# Side-chain replacements in a minibinder against CheD

Target, the probable bacterial chemoreceptor glutamine deamidase CheD: MILFGESIDAQKDMSNLKVVGIGGWAVSNNREDILRTYALGSCVALILHHPMSRTMGLVHIVLPDPLCHVGKKHGKGYYASSAVPMLQREVCAAAGLSSSDSSGIIAKLVGGAAVIKIKNPFHFGERILREILQTLHRLHIPVVKQDTGGSISRTVSLYIESGDVLVKSPGTQKRPL

Starting minibinder, 63 residues: DERARHQRLLRRNAPEFRRFAAEAGLDPDIVQAIVDGDEDVDPESEEITFTQDFLAILRYRER

Co-folded model of the target and the binder:
Amino acid sequence: MILFGESIDAQKDMSNLKVVGIGGWAVSNNREDILRTYALGSCVALILHHPMSRTMGLVHIVLPDPLCHVGKKHGKGYYASSAVPMLQREVCAAAGLSSSDSSGIIAKLVGGAAVIKIKNPFHFGERILREILQTLHRLHIPVVKQDTGGSISRTVSLYIESGDVLVKSPGTQKRPL
Amino acid sequence: DERARHQRLLRRNAPEFRRFAAEAGLDPDIVQAIVDGDEDVDPESEEITFTQDFLAILRYRER
Repeated sequence: MILFGESIDAQKDMSNLKVVGIGGWAVSNNREDILRTYALGSCVALILHHPMSRTMGLVHIVLPDPLCHVGKKHGKGYYASSAVPMLQREVCAAAGLSSSDSSGIIAKLVGGAAVIKIKNPFHFGERILREILQTLHRLHIPVVKQDTGGSISRTVSLYIESGDVLVKSPGTQKRPL
Repeated sequence: DERARHQRLLRRNAPEFRRFAAEAGLDPDIVQAIVDGDEDVDPESEEITFTQDFLAILRYRER
């Protein structure tokens, strides 16, 4: 697959791109890695970063929590209530920290837009964000940047070497968070 | 996996999905490719983001 503005050859020269799908997650401290997730409408990307170890984690969160006991099993990244503690533990493990040690970890949030107005105008983005913020507060993890809300879709890329987070929307250039 | 679950839900609701996508002015060829499960659709397209939000609403209504 050839992406506009990015060629396969350019990727081979600079980085190893890892794409995170809906409800998926990835963690890396490999300087050559780029972590990316596409198509954030109402979904929210949670980014956890431990700068001292150059460890970054990314999860693409779809819904705030299981609303009932339907018994449906989704991966740990699908619901905010499970995804936040899971990503914190995974970042700690990769950074060589105890799983209860959130010291030096910072959070960034991208997404939570309202791109559709249909029969049920509930904006899940706000509800997802609320659950994430409550859980981060309990974990003592500060949110240092946000690009959330509005009505646009977003793609986010994490560059492990620099710690940079870039956001892109259709018809625009990538920009720092 | 989540992709397969989402694809099944989308196909089950394809007439409603196509109608809402048409009302939103989205490209019907891209919309059909998404319904068909075509993995070559540009992941940065507005149609993909629309699809994910439509599916989130469907999941909410089922709860």

The site consisted largely of target loops, including Tyr38 to Cys43, Val62 to Leu67 and the stretch around Ile116, with Tyr78 and Phe124 contributed by helices and Lys168 by a strand. The binder met it mainly through helices 1 and 3. All structures and binding effects here were computed, with no experimental measurements behind them. Each variant was made from, and compared with, the best design at that point, called the parent.

## D53H/R61W

In helix 3, binder Asp53 hydrogen-bonded to the side chain and backbone of target Ser42 and lay against Gly41, Val115 and Ile116. Binder Arg61 had no consistent partner. What happened to predicted binding with D53H/R61W was that it fell sharply.

The variant could not be placed reliably on the target. Histidine may have been unable to reproduce the compact carboxylate's hydrogen bonds, although Trp61 could also have contributed.

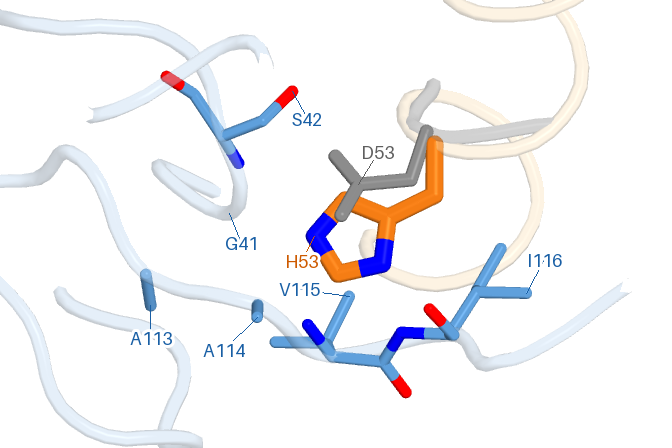
D53H laid onto the parent's pose near target Gly41, Ser42 and Ile116, with the old side chain gray, the new one orange and target residues blue. Dashes in these pictures mark polar contacts in a single prediction; a bond that most other predictions lack is treated as absent in the text.

## T49Y/R63M

Binder Thr49, in helix 3, sat against target Ala39, Val115 and Ser153, while the terminal Arg63 touched target Leu67 and Cys68. For the T49Y/R63M variant, predicted affinity declined steeply.

No dependable pose emerged. A tyrosine ring may have been too large for threonine's place, but the two replacements were not separated.

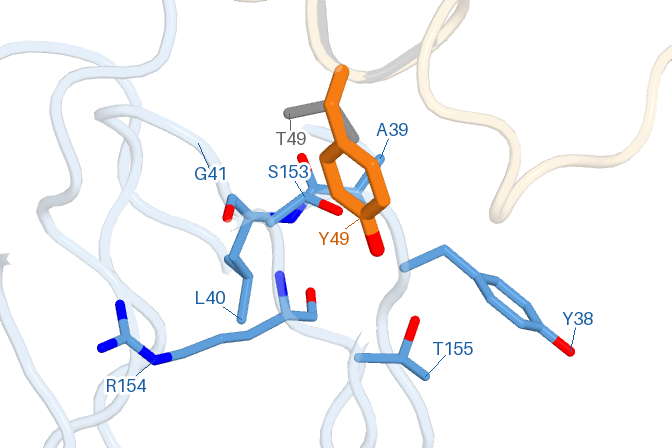
T49Y laid onto the parent's pose near target Ala39, Gly41 and Ser153.

## E44W

Glu44, in the binder loop before helix 3, rested on target Tyr38 and formed a salt bridge with Lys168. According to the prediction, E44W bound worse than the parent.

Its position on the target was uncertain. Tryptophan removed the charge and added considerable bulk, either of which might have mattered.

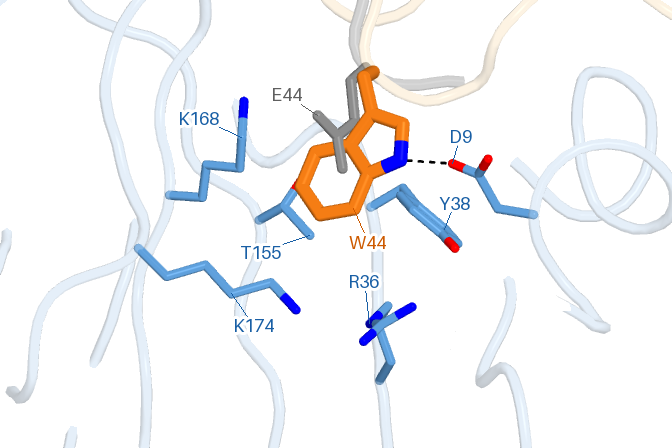
E44W with target Tyr38, Thr155 and Lys168.

## P43D

Binder Pro43, in the same loop, also leaned on target Tyr38. What P43D did was reduce predicted binding.

The modelled complex was unreliable. Proline restrains the backbone and offers a nonpolar face to aromatic rings, and aspartate probably served neither purpose.

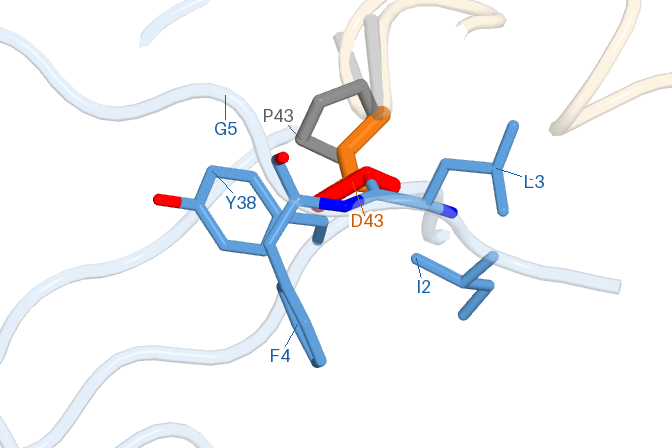
P43D with target Phe4 and Tyr38.

## E46M

Binder Glu46, early in helix 3, contacted target Pro170. The E46M variant looked like neither a better nor a worse binder than the parent in the prediction.

Met46 only grazed target Val115 and Ser153, suggesting that it buried too little surface to help. It was not retained.

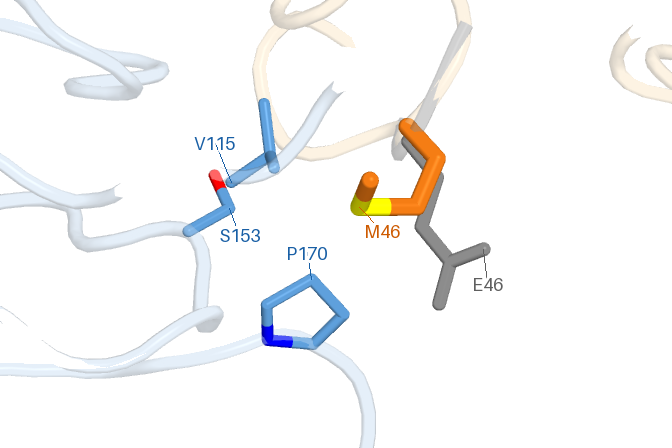
E46M with target Val115, Ser153 and Pro170.

## E44L

Leucine replaced binder Glu44, the partner of target Tyr38 and Lys168. With E44L, predicted binding went down.

No trustworthy pose was found. As with tryptophan, a sizeable hydrophobic group may have suited the space beside the charged lysine poorly.

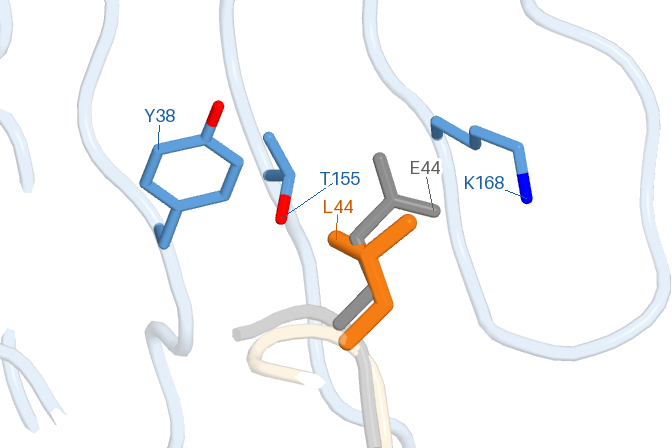
E44L with target Tyr38, Thr155 and Lys168.

## E44A/R63W

This variant changed binder Glu44, by target Tyr38 and Lys168, together with Arg63, by target Leu67 and Cys68. For E44A/R63W, computed affinity held about steady.

Ala44 still touched Tyr38, and Trp63 lay against target Leu67 and His69. The salt bridge therefore seemed dispensable when position 44 was small, unless Trp63 compensated for its loss. The parent was unchanged.

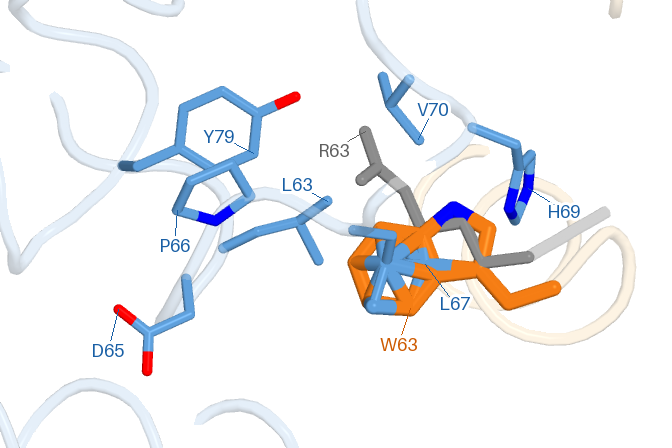
R63W with target Leu67, His69 and Tyr79.

## T49S/D53N

Binder Thr49 touched target Ala39, Val115 and Ser153, and binder Asp53 was hydrogen-bonded to target Ser42. According to the prediction, T49S/D53N bound far worse than the parent.

Conservative as both replacements were, the pose became uncertain. Serine lacks threonine's methyl group, and asparagine turns a charged hydrogen-bond acceptor into a neutral amide. At least one of these features was probably important.

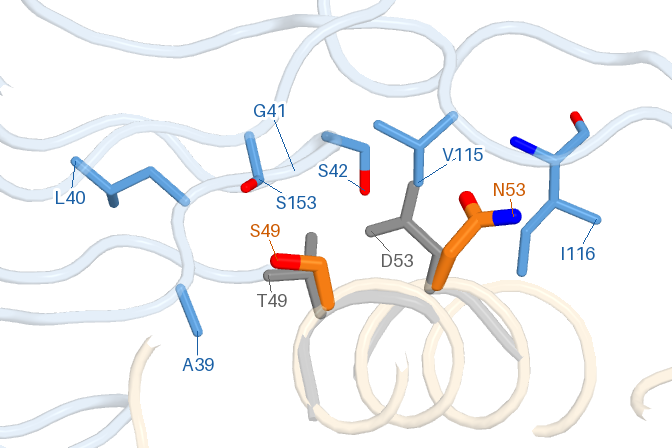
T49S/D53N laid onto the parent's pose near target Ala39, Ser42, Val115 and Ser153.

## R19E/E44W

Binder Arg19, in helix 1, lay near the like charge of target Lys119, and binder Glu44 paired with target Lys168. What R19E/E44W did was weaken predicted binding.

There was again no reliable pose. Reversing the charge at position 19 might have relieved a repulsion, but it did not rescue Trp44.

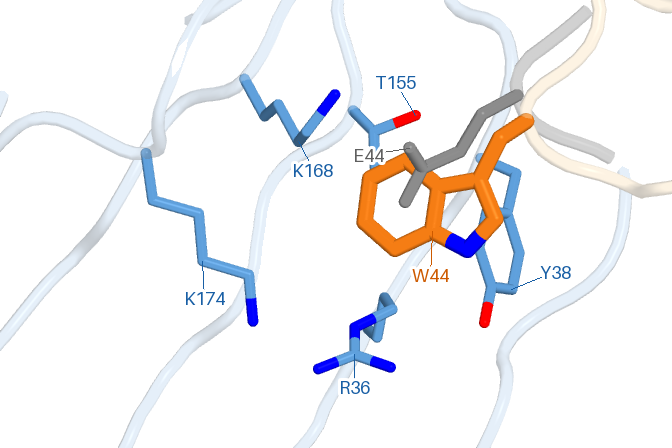
E44W in the R19E/E44W variant, with target Tyr38 and Lys168.

## E2H/R63Q

Binder Glu2, in helix 1, touched target His74 and Tyr78 and hydrogen-bonded to the histidine. Binder Arg63 lay along target Leu67 and Cys68. In the prediction, E2H/R63Q looked like a better binder than the parent.

His2 kept contact with both rings without that hydrogen bond, while Gln63 stayed against Leu67 and bonded to its backbone. Ring contacts or the new amide bond could explain the gain, and neither was isolated. This variant became the parent.

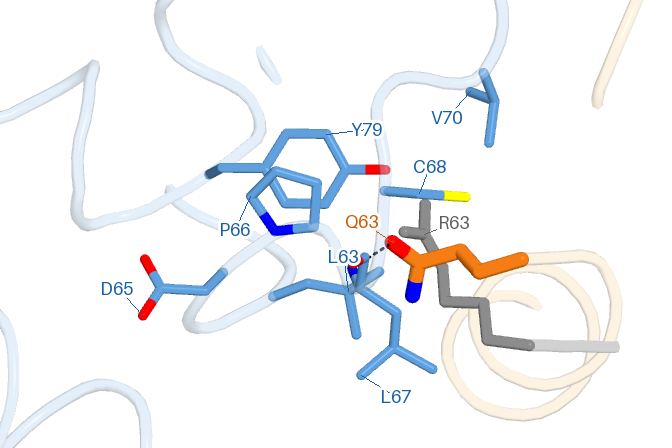
R63Q with target Pro66, Leu67 and Cys68.

## I48A/Q52N

In helix 3, binder Ile48 only brushed target Ala39, whereas Gln52 touched target Ile22 and hydrogen-bonded to the Ala39 backbone. With I48A/Q52N, predicted binding went up.

Ala48 contacted target Leu3, and Asn52 preserved both of the glutamine's interactions. The shorter side chains may have let the helix settle more comfortably, though the contacts did not show which mattered. Both were carried forward.

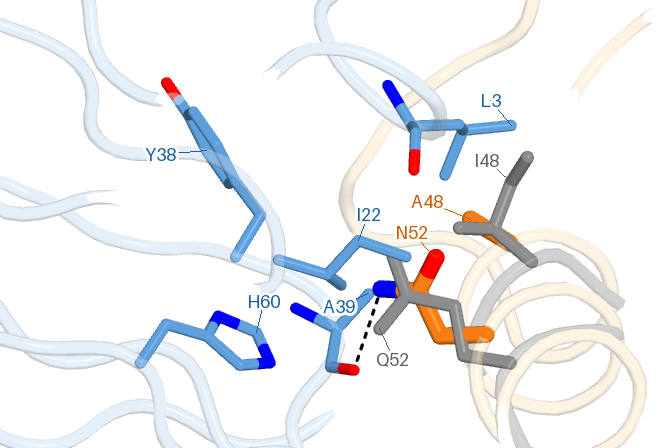
I48A/Q52N with target Leu3, Ile22 and Ala39.

## E44K/A56E

Binder Glu44 was paired with target Lys168, and binder Ala56, in helix 3, sat against target Phe124. For the E44K/A56E variant, predicted affinity dropped greatly.

The complex could not be modelled with confidence. Lys44 would have faced another positive charge, and Glu56 would have brought a carboxylate to a nonpolar patch. Either could have done harm.

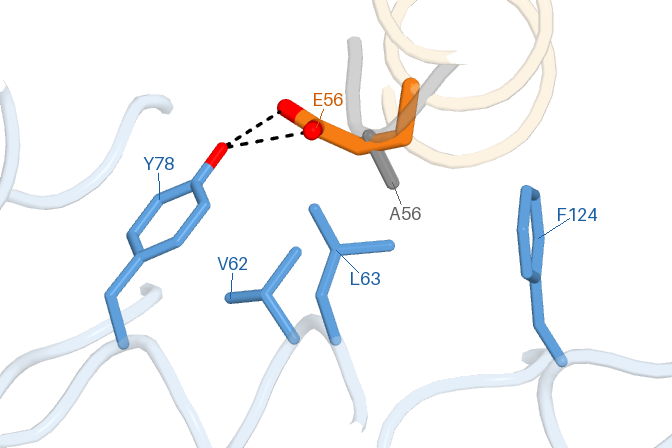
A56E with target Val62, Leu63 and Phe124.

## H6R/Q63R

Binder His6, in helix 1, touched target Phe4 and Ile22 and hydrogen-bonded to Tyr78. In the current parent, binder Gln63 lay against target Tyr79 and bonded to it. According to the prediction, H6R/Q63R bound much worse than the parent.

The binder shifted: Arg6 scarcely reached Ile22, Arg63 had no lasting partner, and binder Arg59 lost contact with Tyr78. Since earlier parents had accommodated Arg63, losing His6 was a plausible but unproven main cause.

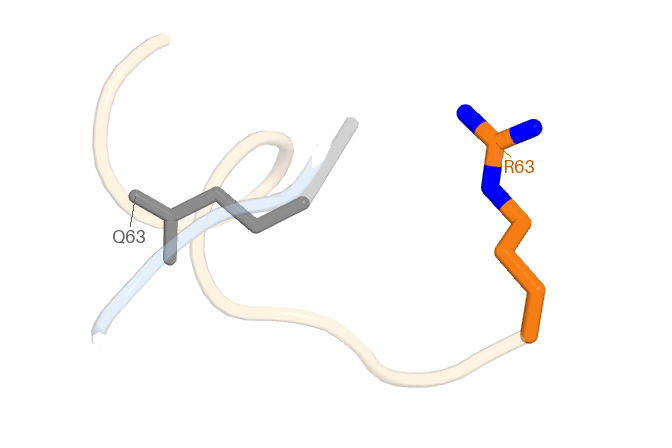
Q63R with the old binder laid onto the new pose, where no target residue was near enough to draw.

## R59L

Binder Arg59, late in helix 3, touched and hydrogen-bonded to target His74 and Tyr78, with a backbone hydrogen bond to His74 as well. What R59L did was boost predicted binding.

Leu59 kept the backbone bond and both ring contacts, and also reached target Val62 and Leu63. Binder Arg5 gained hydrogen bonds to His74 and Tyr78, and binder His2 met target Gly23, although binder Thr51 lost target Phe4. Leucine probably fitted this hydrophobic patch better while leaving its polar groups to Arg5. The variant became the parent.

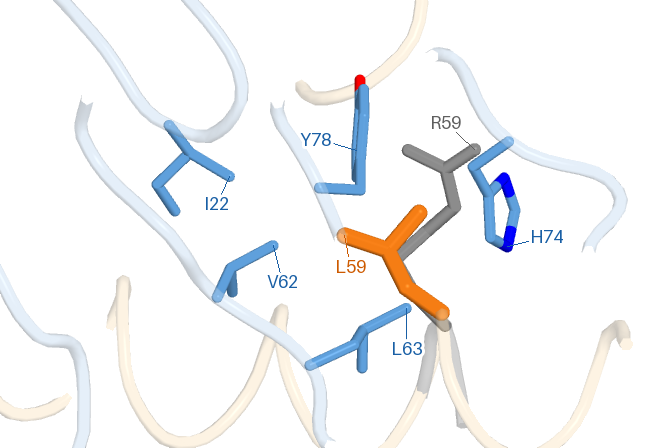
R59L with target Val62, Leu63, His74 and Tyr78.

## A56E/Q63L

Binder Ala56 touched target Phe124, and binder Gln63 now lay against target Pro66 and Tyr79, hydrogen-bonding to the latter. The A56E/Q63L variant looked like a worse binder than the parent in the prediction.

Glu56 bonded to target Ser42 and touched Val62 and Phe124. Leu63 kept both neighbours but lost the hydrogen bond. That loss, or the cost of partly burying a charge, may have outweighed the new bond.

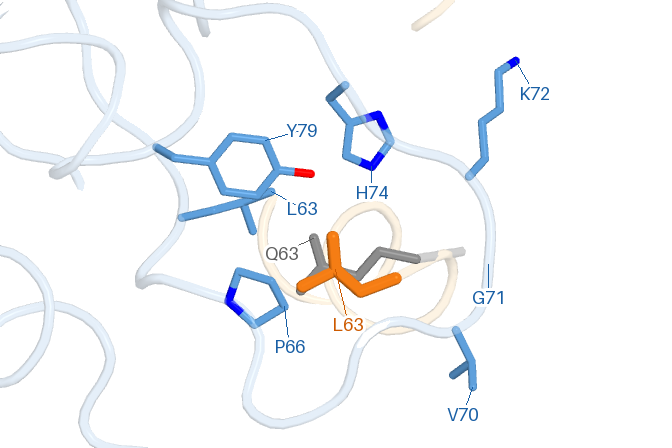
Q63L with target Pro66 and Tyr79.

## T49N

Binder Thr49 rested against target Ala39 and Ser153. With T49N, predicted binding went down.

Asn49 retained both contacts. Binder Glu46 gained a salt bridge to target Lys117, binder Phe50 traded target Ile116 for Lys117, and binder Asn52 made additional contact with Ala39. Giving up Phe50's hydrophobic partner may have cost more than these additions returned, so Thr49 stayed.

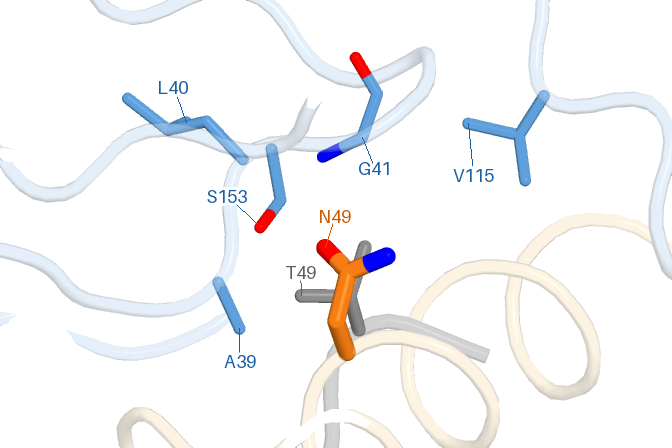
T49N with target Ala39, Val115 and Ser153.

## Final design

The best design combined E2H/I48A/Q52N/R59L/R63Q and was predicted to bind far better than the start, with a confidently modelled interface.

Final sequence: DHRARHQRLLRRNAPEFRRFAAEAGLDPDIVQAIVDGDEDVDPESEEATFTNDFLAILLYREQ

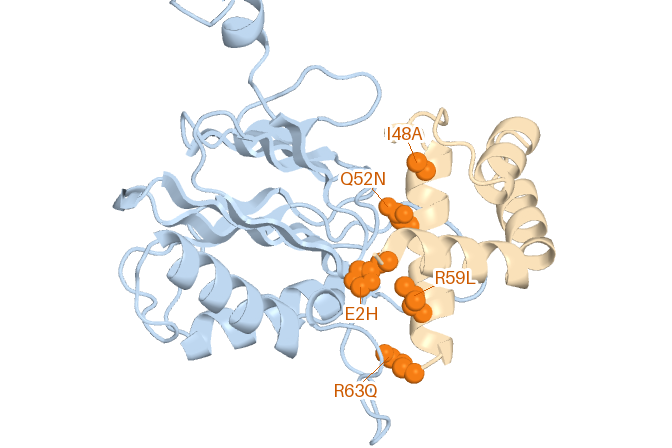
The final complex, with the target pale blue, the binder pale orange and the side chains that differ from the start as orange spheres.

## What CheD wants from a binder

The predictions favored a helix 3 with compact side chains facing the target's Ala39 to Ser42 loop: Thr49, Asn52 bonded to the Ala39 backbone, and Asp53 bonded to Ser42. Around these, they favored nonpolar contacts, with binder Phe50 and Ile57 by target Ile118, Ala56 and Tyr60 by target Phe124, and Leu59 by target Val62 and Leu63. Leu59 was the one gain traced to a single replacement. Polar binder residues served the target's rings, with His2, Arg5 and His6 bonding to Tyr78 and Gln63 to Tyr79. Binder Pro43 and Glu44 covered target Tyr38.

The predictions disfavored aspartate at binder position 43, large hydrophobic residues at 44 and asparagine at 49. Variants that replaced Asp53 or His6, put tyrosine or serine at 49, or introduced Lys44 or Glu56 also fared poorly, though each carried a second replacement that may have shared the blame.